Target, an archaeal HMA domain-containing protein: MEKTIRVSGMHCKSCEILLEDSISEIKGAKVLIADHKSGTIKVELEKESLTTDVKRAVEKEGYKVVN

Starting antibody Fv: VH: EVQLVQSGAEVKKPGESLKISCKGSGYTSTTIPIGWVRQMPGKGLEWMGIIYPISGKIRYSPSFQGQVTISADKSITTAYLQWSSLKASDTAMYYCARDSDDTDPENPALWGQGTLVTVSS VL: DIVMTQTPLSSPVTLGQPASISCRSSQSVLDSNGINYLSWLQQRPGQPPRLLIYEASNRVSGVPDRFSGSGAGTDFTLKISRVEAEDVGVYYCMQQNRLPVTFGGGTKVEIK

The site takes in the target's loop around His11 and Cys12, the helix from Lys13 to Asp21, a strand and loop running from Val31 to Lys37, and a patch from Lys60 to Tyr63. Antibody residues are marked heavy-chain or light-chain and numbered sequentially along each chain; unmarked residues belong to the target.

All complexes described here are models, and the binding outcomes are predicted from them rather than measured. Each mutant is made from and compared with the working design, the best so far, and replaces it only if predicted to bind better.

## Light-chain E55D

Q: What does light-chain E55D do in CDR-L2?

A: It is predicted to be harmless, with no gain, so the working design stays. Both glutamate and the shorter aspartate form a salt bridge with the target's Lys37, whose flexible side chain can probably meet an acid at either distance.

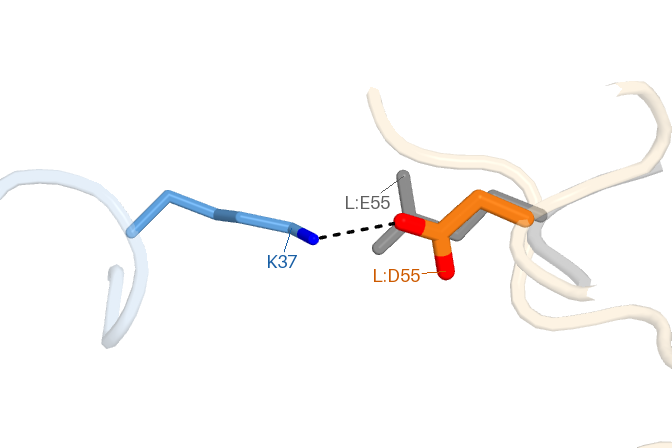
Light-chain E55D beside Lys37, with the old side chain in gray, the new one in orange and the target in blue. Only one of the repeated predictions is pictured each time, with dashes for its possible hydrogen bonds; the text counts only contacts that most of the models share.

## Heavy-chain D102S

Q: How does heavy-chain D102S fare in CDR-H3?

A: This mutant is predicted to bind better and becomes the working design. Aspartate forms a salt bridge with Lys37 and both touches and hydrogen-bonds to His36. Serine gives these up, keeps the backbone-to-backbone bond with His11 and adds another hydrogen bond to that backbone, while heavy-chain Asp101 loses its hold on His11. A small hydroxyl may suit this spot better than a charged group that is costly to strip of water.

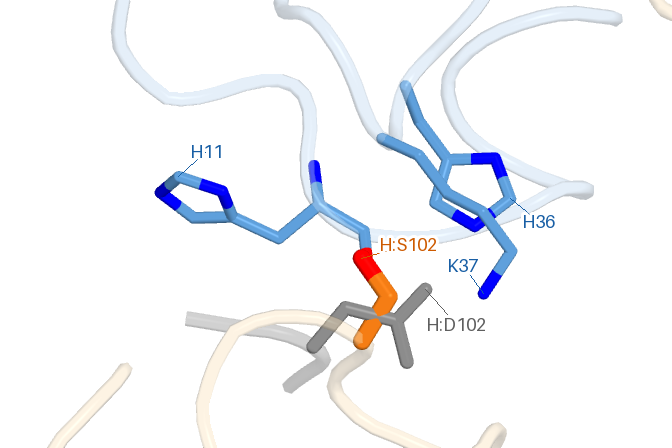
Heavy-chain D102S with the target's His11, His36 and Lys37.

## Heavy-chain T31S and P33Y, light-chain Y37N

Q: What happens when heavy-chain T31S and P33Y join light-chain Y37N?

A: The combination is predicted to be very damaging and is dropped. In CDR-H1, heavy-chain Pro33 rests on Cys12 and Ser14; tyrosine also reaches Cys15 and Leu18 and hydrogen-bonds to Tyr63. However, heavy-chain Ile32 loses His11 and Cys12, and heavy-chain Tyr52 loses its bond to the Ser14 backbone. Heavy-chain Ser31 only grazes His11, and light-chain Asn37 keeps Lys13 but not His36. The bulky ring may displace its neighbors, though no mutation can be blamed alone.

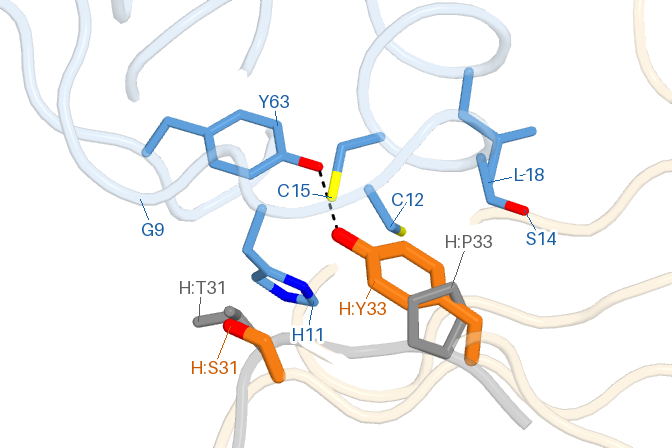
Heavy-chain P33Y and T31S among target residues including His11, Cys12, Ser14, Leu18 and Tyr63.

## Heavy-chain D99E

Q: What comes of lengthening a CDR-H3 acid with heavy-chain D99E?

A: The mutation is predicted to boost binding and is carried forward. Like aspartate, glutamate lies against Cys12 and hydrogen-bonds to the side chain and backbone of Ser14, but it also reaches the Lys13 backbone. Exposed backbone amides at the start of a helix welcome a carboxylate, and the extra carbon probably positions it better. Heavy-chain Asp101 and Thr103 also gain hydrogen bonds to His11.

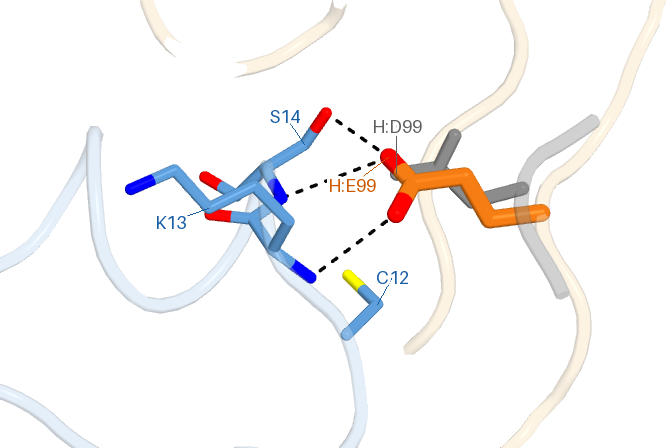
Heavy-chain D99E with the target's Cys12, Lys13 and Ser14.

## Heavy-chain R59E and E99D, light-chain Y37H

Q: How do heavy-chain R59E and E99D perform with light-chain Y37H?

A: This mutant is predicted to bind far worse and is set aside. Heavy-chain Arg59 in CDR-H2 pairs with Asp21, whereas glutamate matches that residue's charge and finds no lasting partner. E99D undoes the previous gain, removing the bond to the Lys13 backbone. Light-chain His37 still leans on Lys13. Both heavy-chain mutations plausibly contribute, in unknown shares.

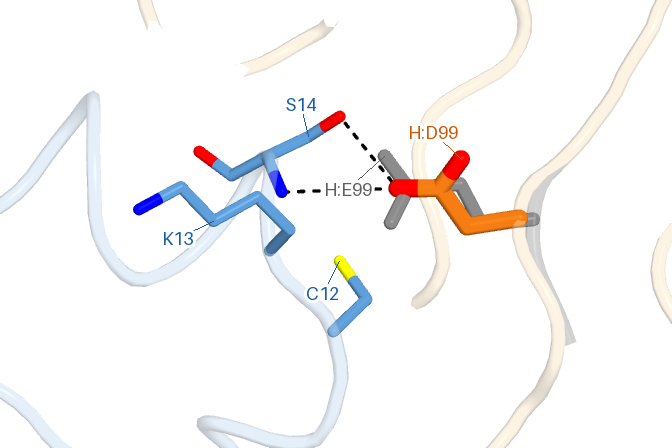
Heavy-chain E99D beside the target's Cys12, Lys13 and Ser14.

## Heavy-chain I54T

Q: Does heavy-chain I54T in CDR-H2 change anything?

A: It is predicted to be tolerated without benefit and is not kept. Isoleucine sits against Gly62; threonine does too, while adding contact with Tyr63 and a hydrogen bond to the Glu61 backbone. That bond may only repay the cost of burying a hydroxyl.

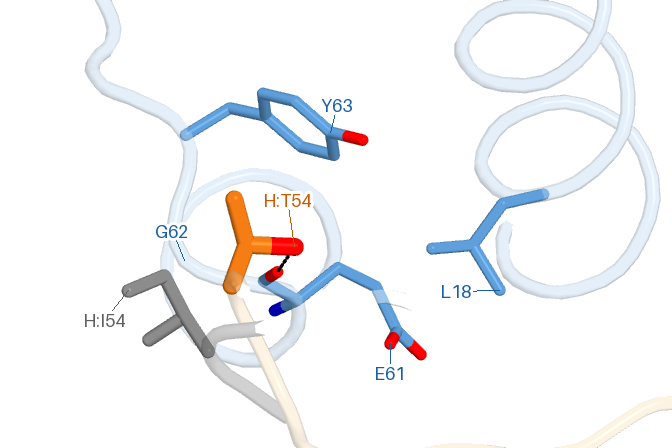
Heavy-chain I54T with the target's Leu18, Glu61, Gly62 and Tyr63.

## Heavy-chain T31D, light-chain S32R and Y37W

Q: What follows from combining heavy-chain T31D with light-chain S32R and Y37W?

A: Predicted binding is about the same, so the working design stands. Heavy-chain Thr31 touches Gly9 and bonds to its backbone, while aspartate makes no stable contact. In CDR-L1, light-chain Arg32 keeps serine's bond to the Leu32 backbone and adds packing there, and light-chain Trp37 reaches His36 as well as Lys13. Gains and losses may cancel, or each may be small.

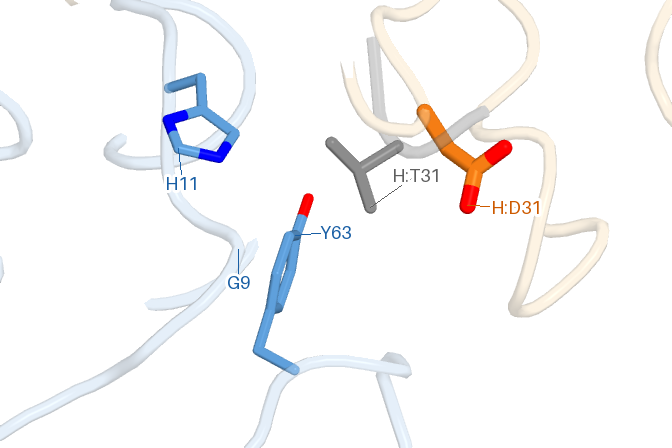
Heavy-chain T31D near the target's Gly9, His11 and Tyr63.

## Light-chain D31L

Q: What if light-chain D31L puts a hydrophobic residue into CDR-L1?

A: It is predicted to diminish binding greatly and is discarded. Aspartate forms a salt bridge with Lys13, despite lying near Glu16 and Glu20. Leucine only brushes Lys13, and light-chain Asn33 loses its contacts with Asp35. A nonpolar side chain seems poorly matched to this charged patch.

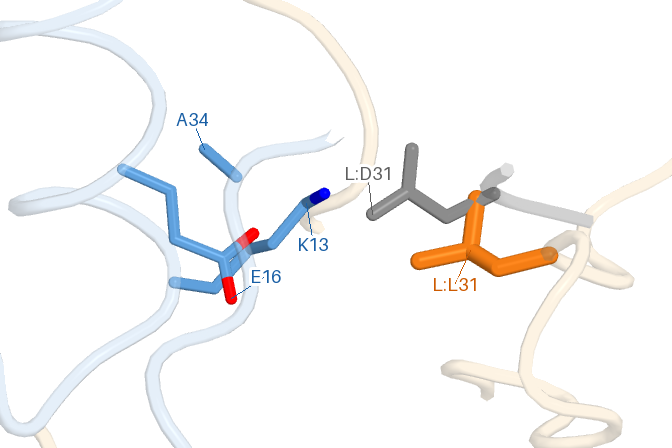
Light-chain D31L with the target's Lys13, Glu16 and Ala34.

## Heavy-chain Y52R and K57T, light-chain Y37T

Q: Where do heavy-chain Y52R and K57T plus light-chain Y37T lead?

A: Together they are predicted to be neutral and are not adopted. In CDR-H2, heavy-chain Tyr52 engages Ser14 and Leu18, whereas arginine hydrogen-bonds to Tyr63 and the Glu61 backbone. Heavy-chain Thr57 replaces a salt bridge to Glu61 with a hydrogen bond, and light-chain Thr37 still meets Lys13. Heavy-chain Pro33 and Ile50 now contact Leu18, perhaps making up for the missing ring.

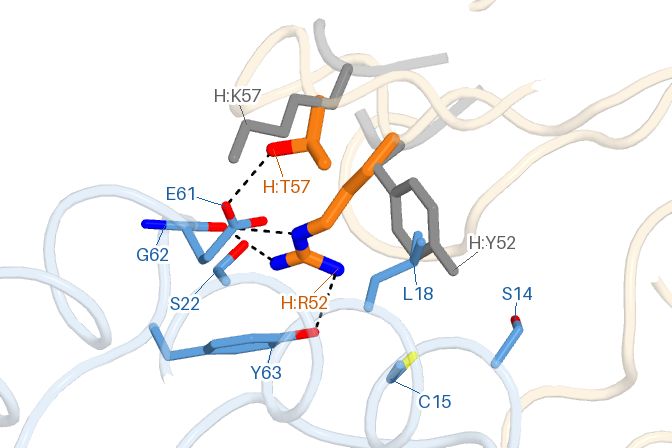
Heavy-chain Y52R and K57T among target residues including Ser14, Leu18, Glu61 and Tyr63.

## Light-chain D31E

Q: How does the longer acid of light-chain D31E compare?

A: This mutant is predicted to bind worse, so aspartate stays. Glutamate preserves the Lys13 salt bridge and remains near Glu20, but light-chain Asn33 again loses its contacts with Asp35. Charge alone appears insufficient, and the added length may unsettle the loop.

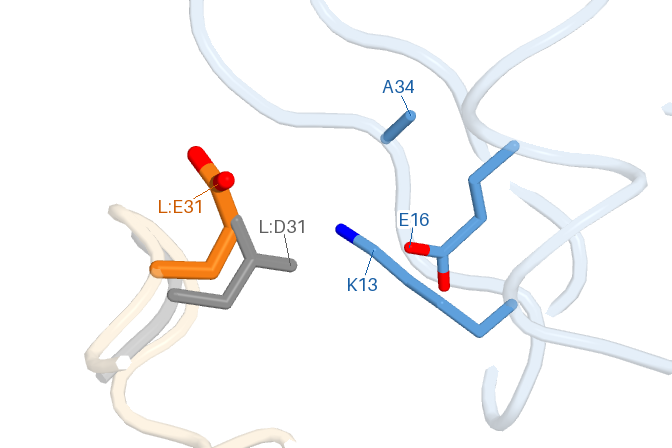
Light-chain D31E beside the target's Lys13, Glu16 and Ala34.

## Light-chain Y37W

Q: What does light-chain Y37W do by itself?

A: It is predicted to be harmless but no better, and tyrosine remains. The larger ring keeps Lys13 and adds His36, while light-chain Asn33 trades a hydrogen bond with Asp35 for one with the Ala34 backbone. The extra surface seems to count for little.

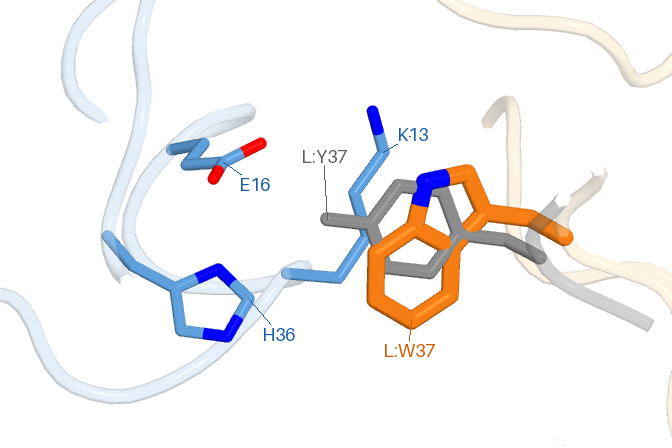
Light-chain Y37W with the target's Lys13, Glu16 and His36.

## Light-chain D31I

Q: What is the effect of light-chain D31I?

A: The mutation is predicted to be harmful and is left behind. Isoleucine makes only glancing contact with Lys13 in place of the salt bridge, and light-chain Asn33 no longer rests on Asp35. Like leucine, it probably offers the surrounding charges too little.

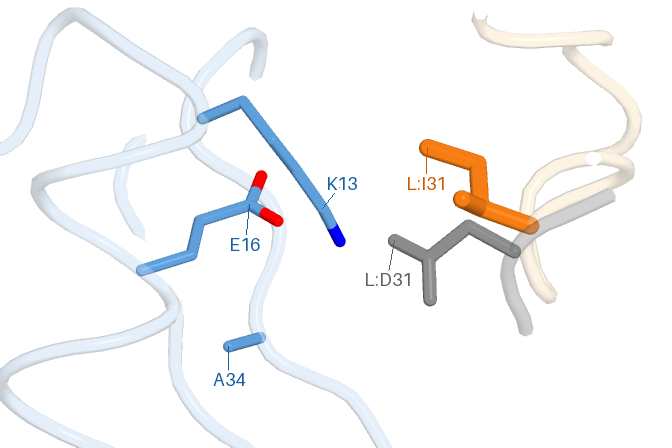
Light-chain D31I near the target's Lys13, Glu16 and Ala34.

## Heavy-chain I32V, light-chain D31N and I35D

Q: How does heavy-chain I32V fare alongside light-chain D31N and I35D?

A: The set is predicted to be tolerated, leaving the working design unchanged. Heavy-chain Val32 keeps Cys12 but loses His11. Light-chain Asn31 gives up the Lys13 salt bridge, while light-chain Asp35 forms one with Lys37, where isoleucine simply packed. The new pair may compensate, or asparagine may preserve enough of aspartate's size and polarity.

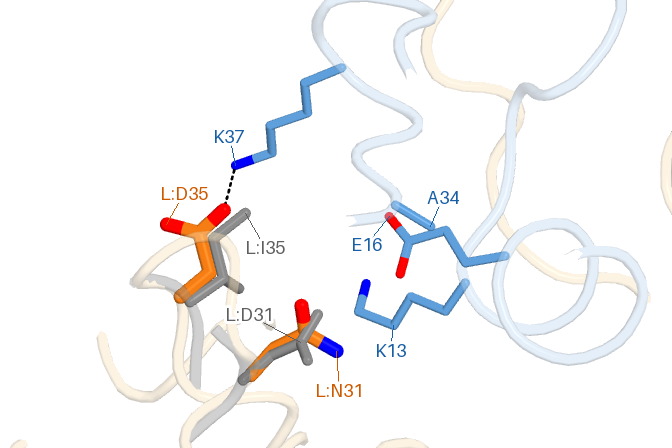
Light-chain D31N and I35D with the target's Lys13, Glu16, Ala34 and Lys37.

## Heavy-chain K57T and S100G, light-chain S32R

Q: What results from heavy-chain K57T and S100G together with light-chain S32R?

A: This combination is predicted to be advantageous, and all three mutations enter the working design. Heavy-chain Thr57 stays against Leu18 and exchanges lysine's salt bridge to Glu61 for a hydrogen bond. Light-chain Arg32 bonds to the backbone of both Val31 and Leu32, where serine reached only Leu32. Heavy-chain Gly100, like the serine before it, hardly meets the target, but heavy-chain Ser102 and Thr103 lose their bonds to His11.

Arginine's several donors may suit the strand's backbone, and glycine may let CDR-H3 settle differently. Since K57T and S32R each also appear in a neutral mutant, the credit stays with the group.

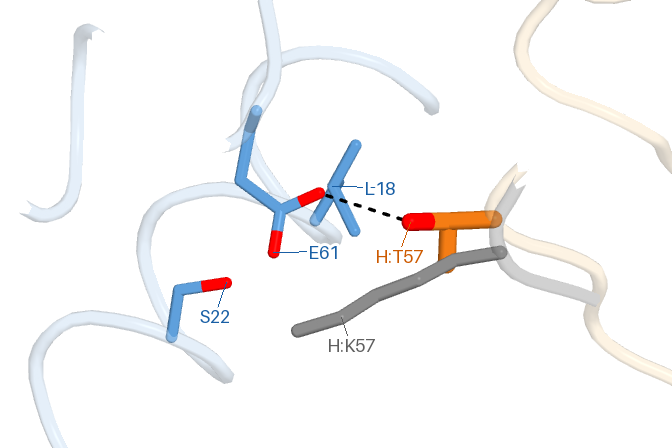
Heavy-chain K57T with the target's Leu18, Ser22 and Glu61.

## Light-chain I35V

Q: Does trimming a CDR-L1 side chain with light-chain I35V matter?

A: Predicted binding holds level, and isoleucine is retained. Valine only skims Lys37, which isoleucine lies against, suggesting that this packing contributes little.

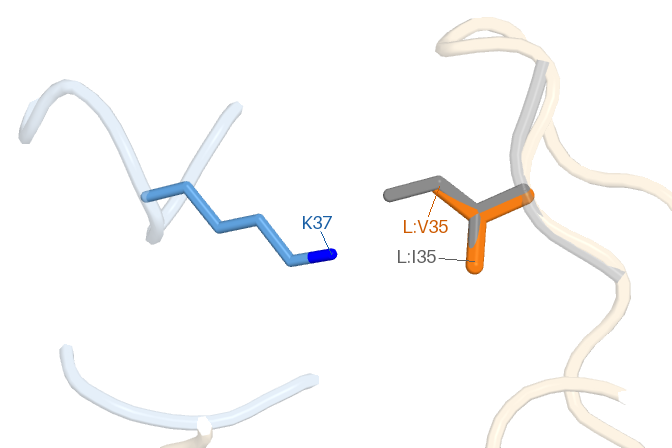
Light-chain I35V beside the target's Lys37.

## Heavy-chain S29F

Q: What does heavy-chain S29F bring to CDR-H1?

A: It is predicted to be neutral and is not taken up. Serine scarcely reaches His11, and phenylalanine has no persistent contact. Heavy-chain Thr31 shifts from Gly9 to His11, heavy-chain Pro33 leaves Ser14, and heavy-chain Ser102 regains its bonds to His11, changes that may balance out.

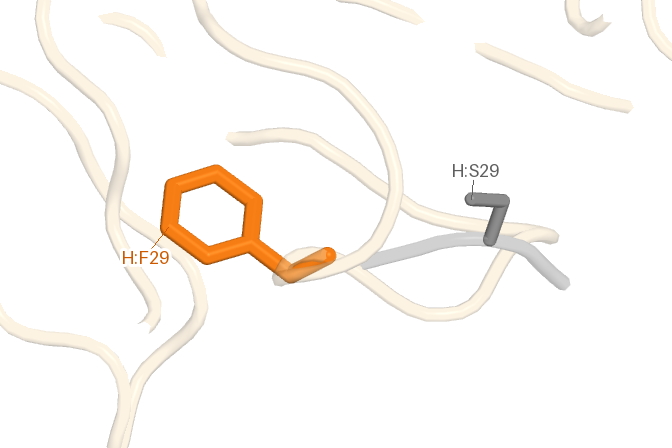
Heavy-chain S29F, with the old binder laid onto the new pose and no target residue close enough to draw.

## Light-chain Y37W with Arg32 in place

Q: How does light-chain Y37W behave in the current working design?

A: Again it is predicted to be tolerated without advantage, so tyrosine stays. Tryptophan adds His36 to the existing Lys13 contact, and the other contacts hold. Tyrosine appears to supply enough bulk already.

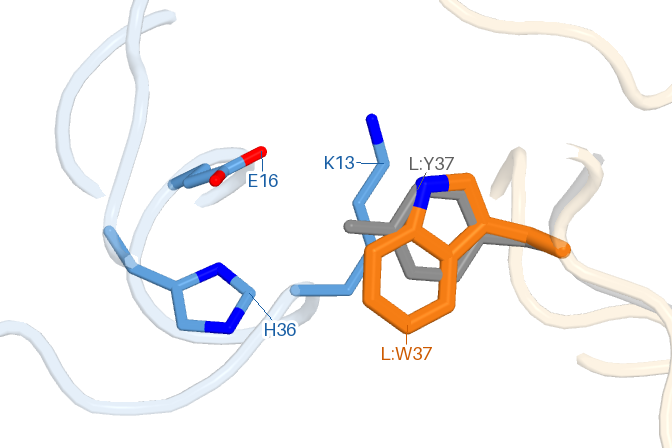
Light-chain Y37W beside the target's Lys13, Glu16 and His36.

## Light-chain I35L

Q: What happens when light-chain I35L moves the side chain's branch point?

A: The mutant is predicted to bind about equally well and is not kept. Leucine and isoleucine both lie against Lys37, so the exact shape seems unimportant.

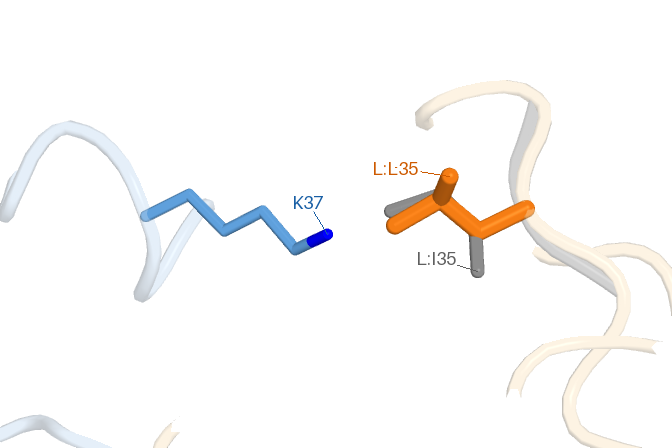
Light-chain I35L with the target's Lys37.

## The best design

The best design carries heavy-chain K57T, D99E, S100G and D102S with light-chain S32R. It is predicted to bind far better than the start, and its interface is modeled with confidence.

Its sequence: VH: EVQLVQSGAEVKKPGESLKISCKGSGYTSTTIPIGWVRQMPGKGLEWMGIIYPISGTIRYSPSFQGQVTISADKSITTAYLQWSSLKASDTAMYYCAREGDSTDPENPALWGQGTLVTVSS VL: DIVMTQTPLSSPVTLGQPASISCRSSQSVLDRNGINYLSWLQQRPGQPPRLLIYEASNRVSGVPDRFSGSGAGTDFTLKISRVEAEDVGVYYCMQQNRLPVTFGGGTKVEIK

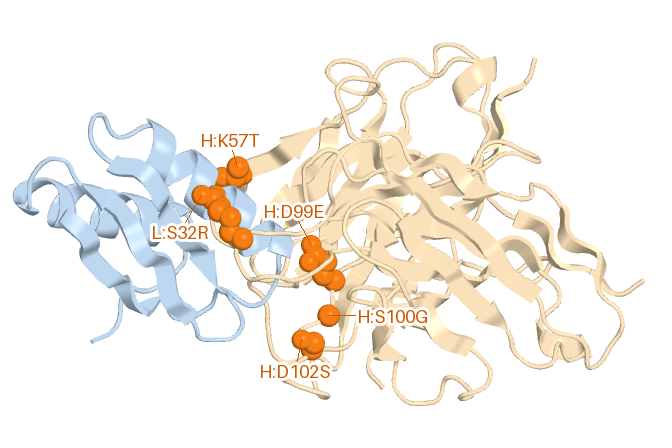
The final complex, with the target in pale blue, the binder in pale orange and side chains that differ from the start as orange spheres.

## What the target wants

At the start of the target's helix, the predictions favor heavy-chain Glu99, an acid long enough to reach the backbone of both Lys13 and Ser14. Nearby, they prefer a small, neutral serine to aspartate at heavy-chain 102. Heavy-chain Ile32, Pro33 and Tyr52 cover His11, Cys12, Ser14 and Leu18, and heavy-chain Arg59 offers Asp21 a positive partner.

At light-chain 31, they favor a short polar residue: aspartate pairs with Lys13, and asparagine is tolerated in one combination. Heavy-chain Thr57 and Gly100 with light-chain Arg32 are favored as a set, which supplies hydrogen bonds to Glu61 and the target's strand. There is more freedom at heavy-chain 29 and 54 and light-chain 35, while light-chain 55 accepts either acid and light-chain 37 takes tyrosine or tryptophan.

The predictions argue against leucine, isoleucine or glutamate at light-chain 31. They also caution against a bulky ring at heavy-chain 33 and an acid at heavy-chain 59, though that evidence comes only from combined mutations. Extra contacts alone often leave predicted binding unchanged; side-chain length and polarity need to match the spot.